Mutating a minibinder against a CutC family protein

The binder covers a surface of helices, strands and loops on the PF03932 family protein CutC from the Terrabacteria group, where acidic and basic side chains lie among small nonpolar patches. The 94-residue minibinder meets this surface mainly through helices 1 and 2.

Target sequence: MFLKEIAVENFTHIPALLAAGADRIELNDNLAVGGTTVSRGVMAESTRYIHEKQRSVAVMIRPRGGDFVYNDTEIKIMEADVFSAQELGADAIVTGALTPAGDIDTEAMEQLIAAAAGMDVVFHMAFDAIPVEKQPEALKWLAAHDVVRVLTHGGPLTTPISETLPHLAETIKAAPAGLTILPGGGVTAANAEEIAQTLGVKQLHGTKLITI

Starting binder: LEEHIGIMALDYMLEHGSVNVYYSDENGKVKLLEMYFKFLEDGVSDEALLKIAKNLAKRLILYFKLYDGTENEYESSDFKRLDEDNVEIIVKLR

Co-folded model of the target and the binder:
């Protein structure tokens, strides 16, 4: 048995996915670029609906596709969107910011985490863009700054998850207490149970974890 | 307020196993909130429990502001292991 987090684009499929057994919704716009922040109207109505169904919602805070290296204006946009999520009662934000060298952008992340007070903070697949040798220290930093979850594929998304499982296992072993590693990218209804058993995880993330 | 605390408890139950949520209201304002977690087959560390308690405190402050209209400040969080399977998480707001 494992928790099913479903990444969705906008509100459209949320009712059917919740009825089909989704445990948590990751709310995105524009999944074609990996997910961006939804409009405030989508955020408000989706959060209300999901809560009426006694479930939780994690809101993507990502102003654009492309890399995760943001300028000051982009960080201000993200902060404003975090305040909107907080005001609207979202359960978590999903975000990530990196330096050009591939380190966690600690200044940006501290600002976003502070703005998120009262919501859980999830670090998304920007983690997979951190050089492998830097990932253990990044996990320590995230855990020390009250991040609760890291969404990771265990490697580049172009590599099938069957081949990234060994690194996912290493990441799970390296994760400090209180930090959950959430596997995603290529997790489907057909492979989810095997992945959960192989990795020993209780949560999985995917757009295709539930077929409707 | 209670409805949203219930959603939070359900979310944590899905991640951590059984959870029981108790809270008290003192003088018309929540000053002491006690929460109970039951962790089945899962040796949860003291460090992880303290992080959970701190995050719960922050979320409760937000929920009181949003759904009750009251401002609260973090005072402390702690935990107490009640037996092999049960942990009390204690969050205090002022």
């Amino acid at each position: 048995m494992f928790l099913k987090e479903i990444a969705v684009e906008n509100f459209t499929h949320i009712p059917a996915l919740l009825a089909a057994g989704a445990d948590r919704i990751e709310l995105n716009d524009n999944l074609a670029v990996g997910g961006t922040t939804v409009s405030r109207g989508v955020m408000a109505e989706s959060t209300r609906y999901i809560h009426e169904k006694q479930r939780s919602v994690a809101v993507m805070i990502r102003p654009r596709g492309g890399d995760f290296v943001y300028n000051d204006t982009e960080i201000k946009i993200m902060e404003a969107d975090v305040f909107s999520a907080q005001e609207l009662g979202a359960d978590a934000i999903v975000t990530g910011a990196l330096t050009p060298a591939g380190d966690i952008d600690t200044e940006a992340m501290e600002q976003l985490i502070a703005a998120a007070a009262g919501m859980d903070v999830v670090f998304h697949m920007a983690f997979d863009a951190i050089p492998v040798e830097k990932q253990p220290e990044a996990l320590k930093w995230l855990a020390a700054h009250d991040v609760v979850r890291v969404l990771t594929h265990g490697g580049p998304l172009t590599t099938p998850i069957s081949e990234t499982l060994p690194h996912l296992a290493e990441t799970i072993k390296a994760a400090p207490a209180g930090l959950t590693i959430l596997p995603g990218g290529g997790v489907t209804a057909a492979n989810a149970e095997e992945i959960a058993q192989t990795l020993g995880v209780k949560q999985l993330h995917g757009t295709k974890l539930i077929t409707i | 307020l209670e409805e949203h605390i219930g959603i939070m408890a359900l979310d944590y139950m899905l991640e951590h196993g059984s959870v029981n949520v108790y809270y008290s209201d003192e003088n018309g304002k929540v000053k002491l909130l006690e929460m109970y977690f039951k962790f089945l087959e899962d040796g949860v560390s003291d460090e992880a429990l303290l992080k959970i308690a701190k995050n719960l405190a922050k979320r409760l402050i937000l929920y009181f502001k949003l759904y009750d209209g009251t401002e609260n400040e973090y005072e402390s969080s702690d935990f107490k292991r009640l037996d092999e399977d049960n942990v009390e998480i204690i969050v205090k707001l002022r």

All structures and effects on binding are computed, not measured. Each trial mutates the parent, meaning the best design so far, and mutations carry forward only where stated.

1. The predicted effect of Y67S on binding is strongly negative. Binder Y67, in helix 2, only grazes target G89, yet the serine variant has no reliable placement on the target. So slight a contact does not explain the loss; the ring may support the binder's own fold.

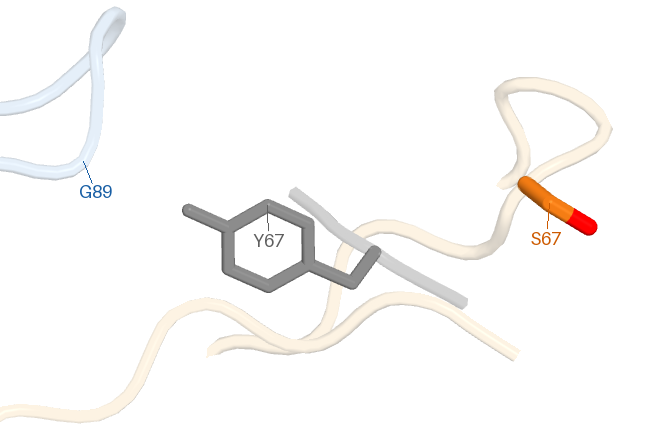
Y67S near target G89, with the old side chain gray, the new one orange and the target blue. The close-ups each come from a single predicted structure, whose polar contacts are dashed; a bond that most other predictions lack is treated as absent in the text.

2. The modeled complex suggests that H16Y tightens binding relative to the parent. Neither side chain at this strand 1 position touches the target steadily, so the benefit is probably indirect. Binder H4, I7 and L14 gain packing against target H51, Q54 and L3, respectively, while binder D11 no longer sits close to the like-charged target D120. This variant becomes the parent.

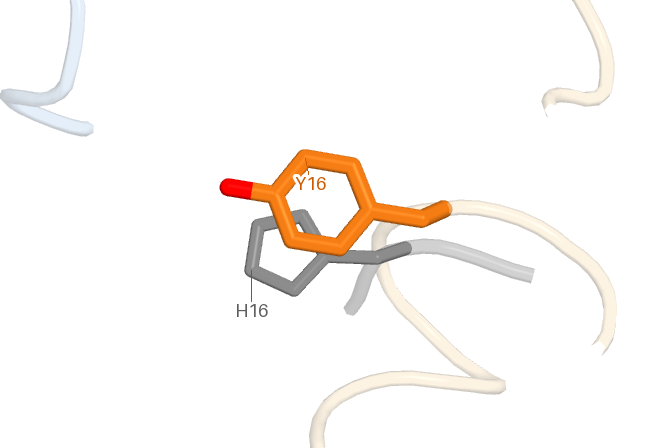
H16Y, with no target residue near enough to draw.

3. Given H4M, E15K and E41K, the binder is expected to bind far worse. In the parent, H4 rests against target H51, E15 hydrogen-bonds to target T180 and Q203, and E41 forms a salt bridge with target K202. No dependable complex emerges. Charge reversal beside target K202 is a plausible cause, but no mutation is isolated.

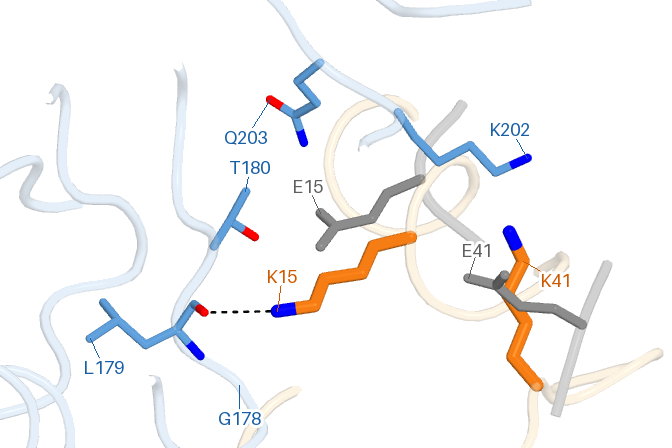
E15K and E41K with target T180, K202 and Q203.

4. The computed effect of N55H on binding is negative. Binder N55, in helix 2, brushes target D146 and V148, whereas histidine packs against target D120 and V148 and hydrogen-bonds to D120. Elsewhere, binder E15 loses its hydrogen bond to target T180 and binder E41 its packing on target K202, which may outweigh the gains.

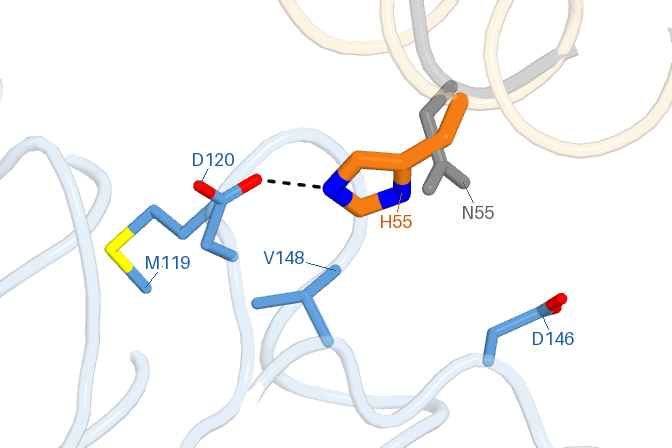
N55H with target D120, D146 and V148.

5. Modeling suggests that L10P greatly loosens binding. Binder L10 has only glancing contact with target Q54, but the variant finds no convincing pose. Proline lacks a backbone amide hydrogen and probably disrupts helix 1.

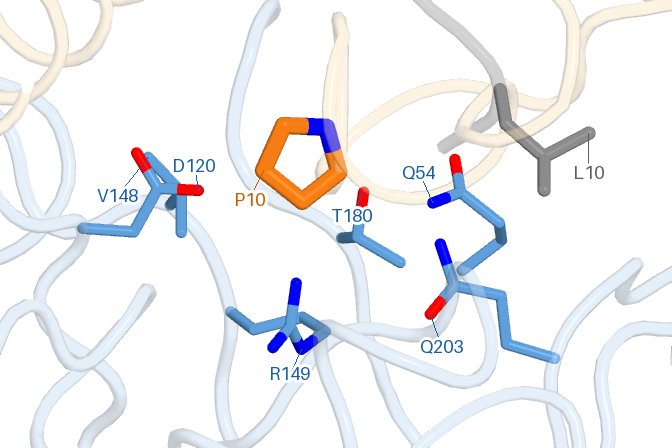
L10P with target residues including Q54 and D120.

6. With H4E, the binder is predicted to bind much worse. Binder H4, early in helix 1, lies against target H51, and the glutamate variant cannot be placed reliably. A carboxylate may be a poor substitute for the ring in this packing.

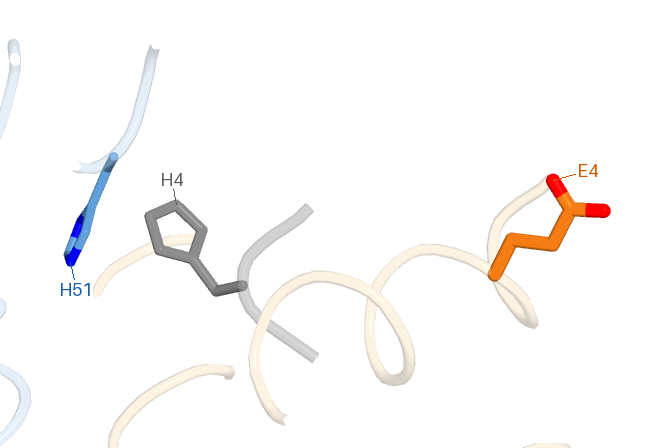
H4E beside target H51.

7. The predicted effect of I7K, L14K and A48S is strongly negative. In the parent, I7 packs against target H51, Q54 and S56, L14 against target L3 and D23, and A48 against target A177. The variant's placement is uncertain. Making these side chains polar probably costs nonpolar packing, although their separate shares are unknown.

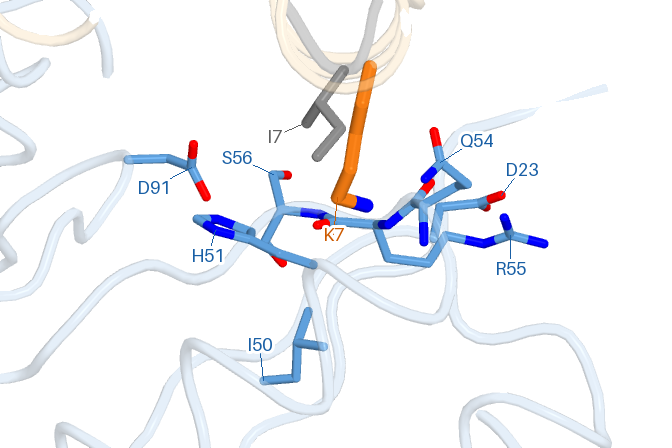
I7K with target H51, Q54 and S56.

8. The model suggests that A48R loosens binding sharply. The methyl group of binder A48, in helix 2, sits against target A177, and arginine leaves no well-defined complex. A long, charged side chain may not fit against this target loop.

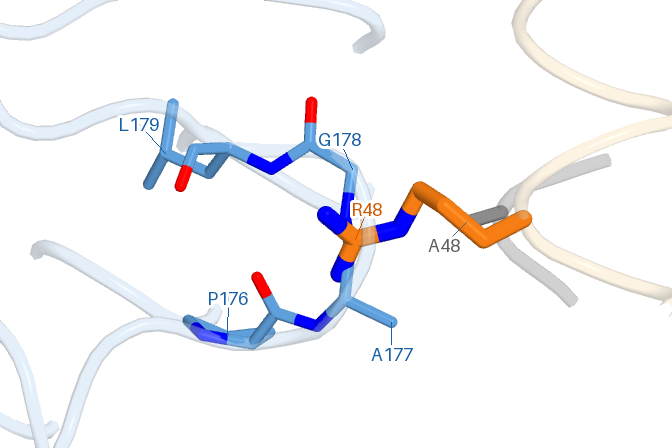
A48R beside target P176, A177, G178 and L179.

9. If given I7N, D11H and L62Q, the binder is expected to bind far worse. The parent's I7 packs around target Q54, its D11 hydrogen-bonds to target S56, and its L62 lies on target Q86 and G118. No trustworthy pose remains, and with both helices altered the cause cannot be assigned.

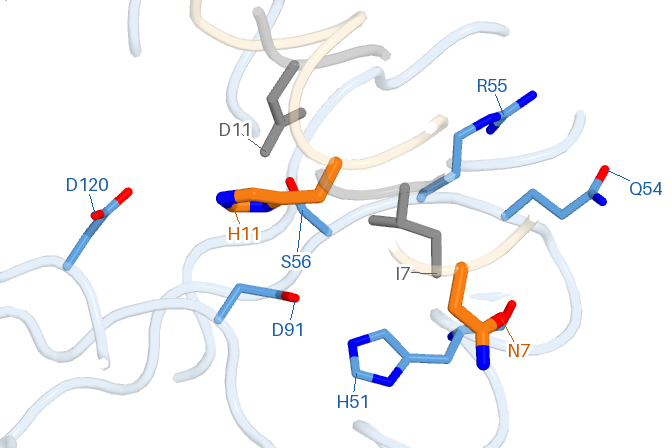
I7N and D11H with target H51, Q54, S56 and D120.

10. The computed effect of N55H, D68E and E73K is strongly positive. Binder H55 packs against target D146 and V148, which asparagine only brushed. Binder positions 68 (helix 2) and 73 (strand 3) make no steady target contact before or after. Helix 1 also adjusts: E3, I7 and L10 gain packing on target Q54, R55 and L3, respectively, while binder H4 and L14 lose packing. Since N55H alone is unfavorable in this same parent, the gain appears to need one or both of the other mutations, for reasons the contacts leave unexplained. All three enter the new parent.

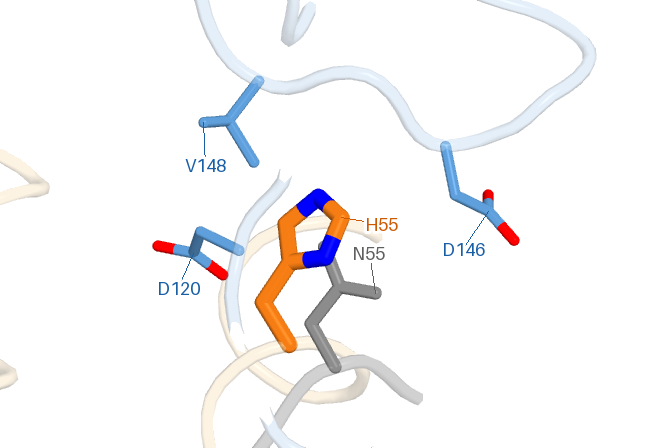
N55H among target D120, D146 and V148.

11. Modeling suggests that H4Y, D11Y and S45V greatly weaken binding. Binder H4 and S45 merely skim target H51 and A177, but the parent's D11 now forms a salt bridge with target R24 and hydrogen-bonds to target S56. The variant has no settled placement. Losing the aspartate is a likely cause, though not isolated here.

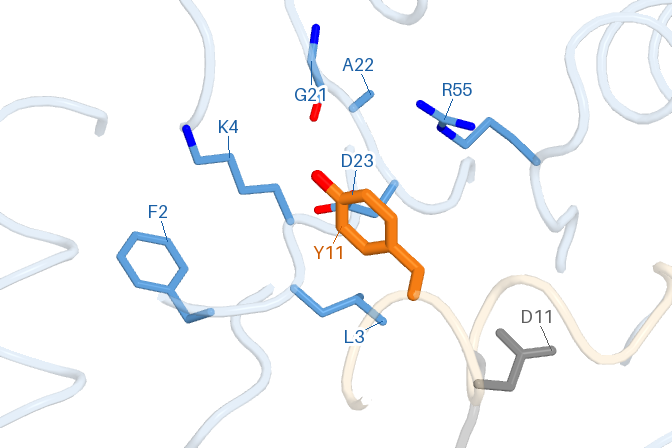
D11Y with target L3, D23 and R55.

12. Given K51I, the binder is predicted to bind worse. Binder K51, in helix 2, donates a hydrogen bond to the backbone of target A177. Isoleucine instead rests on target G178, which apparently does not repay the lost polar contact.

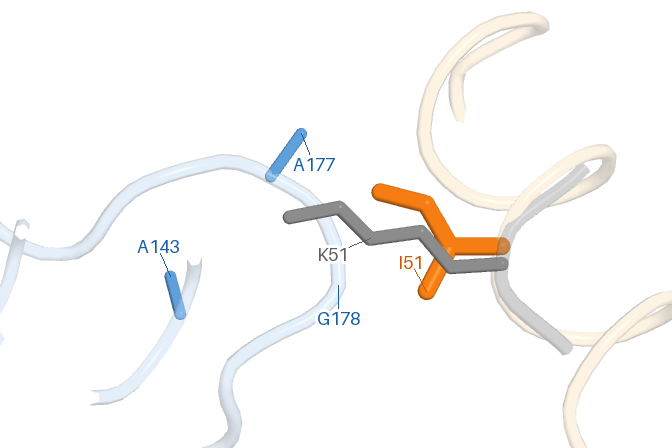
K51I with target A143, A177 and G178.

13. The predicted effect of H4Q, M13Y and K58S is strongly negative. In the parent, H4 hardly reaches target H51, loop residue M13 nestles against target L3, K202 and Q203, and K58 pairs with target D146. No credible complex results. A rigid ring replacing flexible methionine could contribute, as could the lost salt bridge.

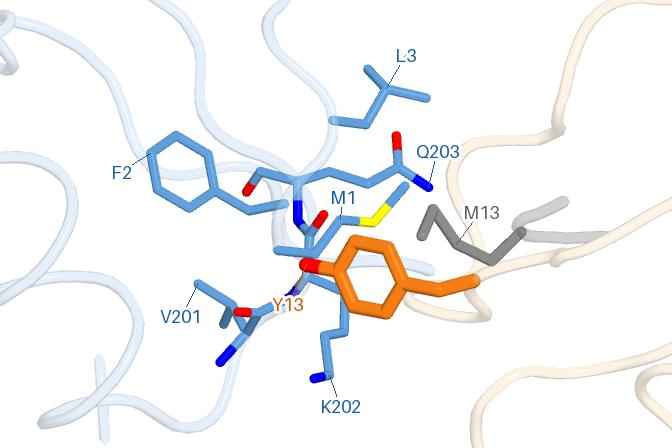
M13Y with target L3, K202 and Q203.

14. The model suggests that D11N greatly loosens binding. Binder D11 pairs with target R24 and hydrogen-bonds to target S56 and, through its backbone, Q203. Asparagine is similar in size but neutral, and gives no reliable pose. The negative charge therefore seems valuable, despite the nearby target acids D91 and D120.

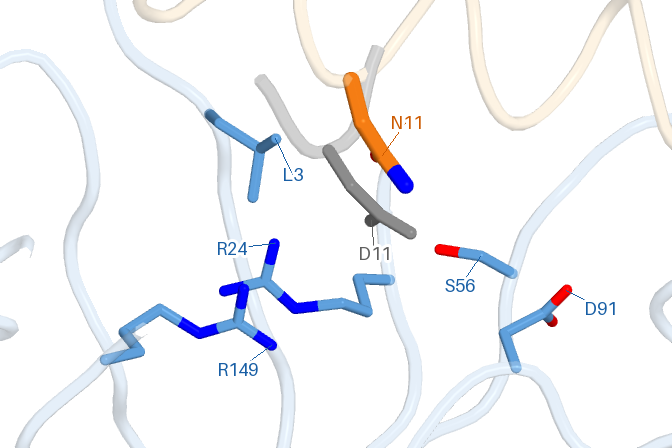
D11N with target R24, S56, D91 and R149.

15. With I7R, M13G and L66V, the binder is expected to bind about as well as the parent. Binder R7 keeps much of the isoleucine's packing and adds a hydrogen bond to target H51 and a salt bridge with target D91. Binder G13 gives up the methionine's contacts, V66 meets target G89 instead of E87, and binder K58 loses its salt bridge. Gains and losses may cancel, and the parent stays.

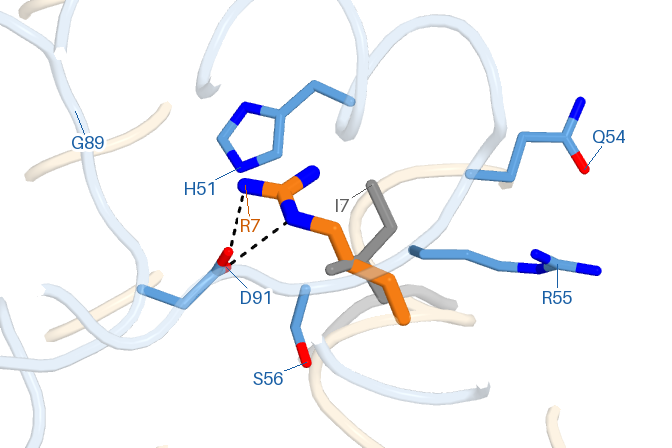
I7R with target H51, R55, S56 and D91.

16. The computed effect of L10I, K51R and R59E is strongly negative. In the parent, L10 touches target L3, K51 bonds to the backbone of target A177, and R59 forms salt bridges with target D91 and D120. The variant cannot be positioned with confidence. Repulsion between glutamate and those aspartates is the simplest inference, although the other mutations may contribute.

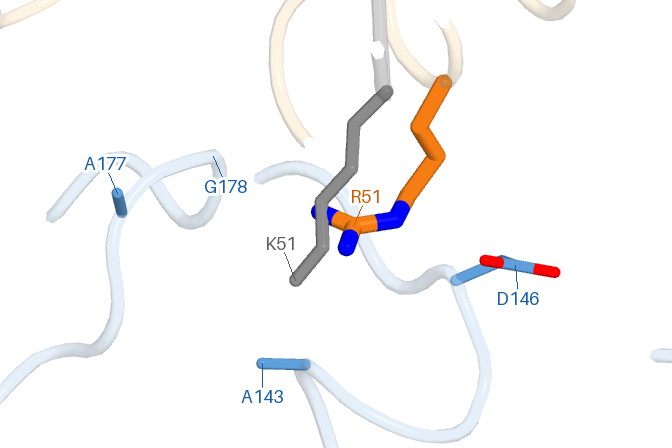
K51R with target A143, D146 and A177.

17. The modeled complex suggests that L62Q loosens binding greatly. Binder L62, in helix 2, spans target Q86 and G118, while glutamine retains only Q86. Binder E3 and L10 also lose packing, although H4 and L14 gain some. This patch seems to need leucine's nonpolar bulk.

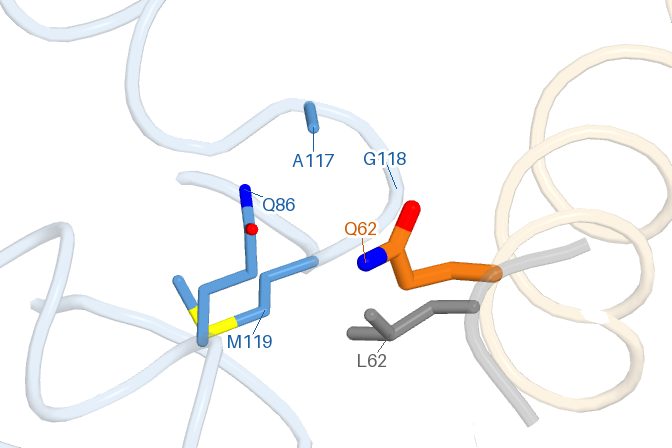
L62Q with target Q86, A117, G118 and M119.

18. If given L62A, the binder is predicted to bind far worse. Alanine loses the leucine's packing and scarcely reaches target A117 and G118, and binder L10 again parts from target L3. Together with L62Q, this suggests that both size and nonpolar character matter.

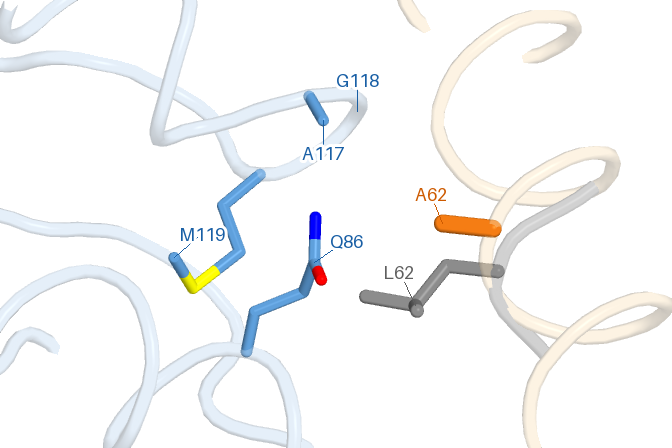
L62A with target Q86, A117, G118 and M119.

The best design comes from trial 10 and carries H16Y, N55H, D68E and E73K. Its interface is modeled with confidence, and it is predicted to bind far better than the starting binder.

Final binder: LEEHIGIMALDYMLEYGSVNVYYSDENGKVKLLEMYFKFLEDGVSDEALLKIAKHLAKRLILYFKLYEGTENKYESSDFKRLDEDNVEIIVKLR

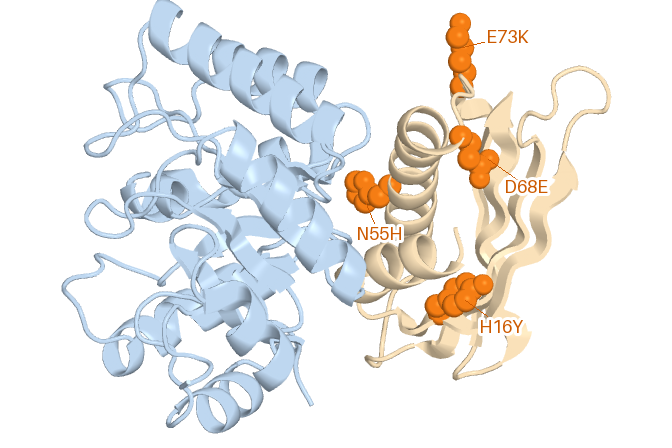
The final complex, with the target pale blue, the binder pale orange and side chains that differ from the start as orange spheres.

The predictions favor a binder with aspartate at 11 facing target R24 and S56, leucine at 62 on target Q86 and G118, lysine at 51 reaching the backbone of target A177, and a small residue at 48. Combined mutations suggest, less firmly, a positive residue at 59 between target D91 and D120, and a packing side chain at 7, where arginine can be tolerated as well as isoleucine. The predictions also favor binder Y16 and Y67, despite little direct contact, and H55, E68 and K73 as a set. They disfavor proline at 10 in helix 1, glutamate at 4, neutralizing 11, arginine at 48, and making 62 small or polar.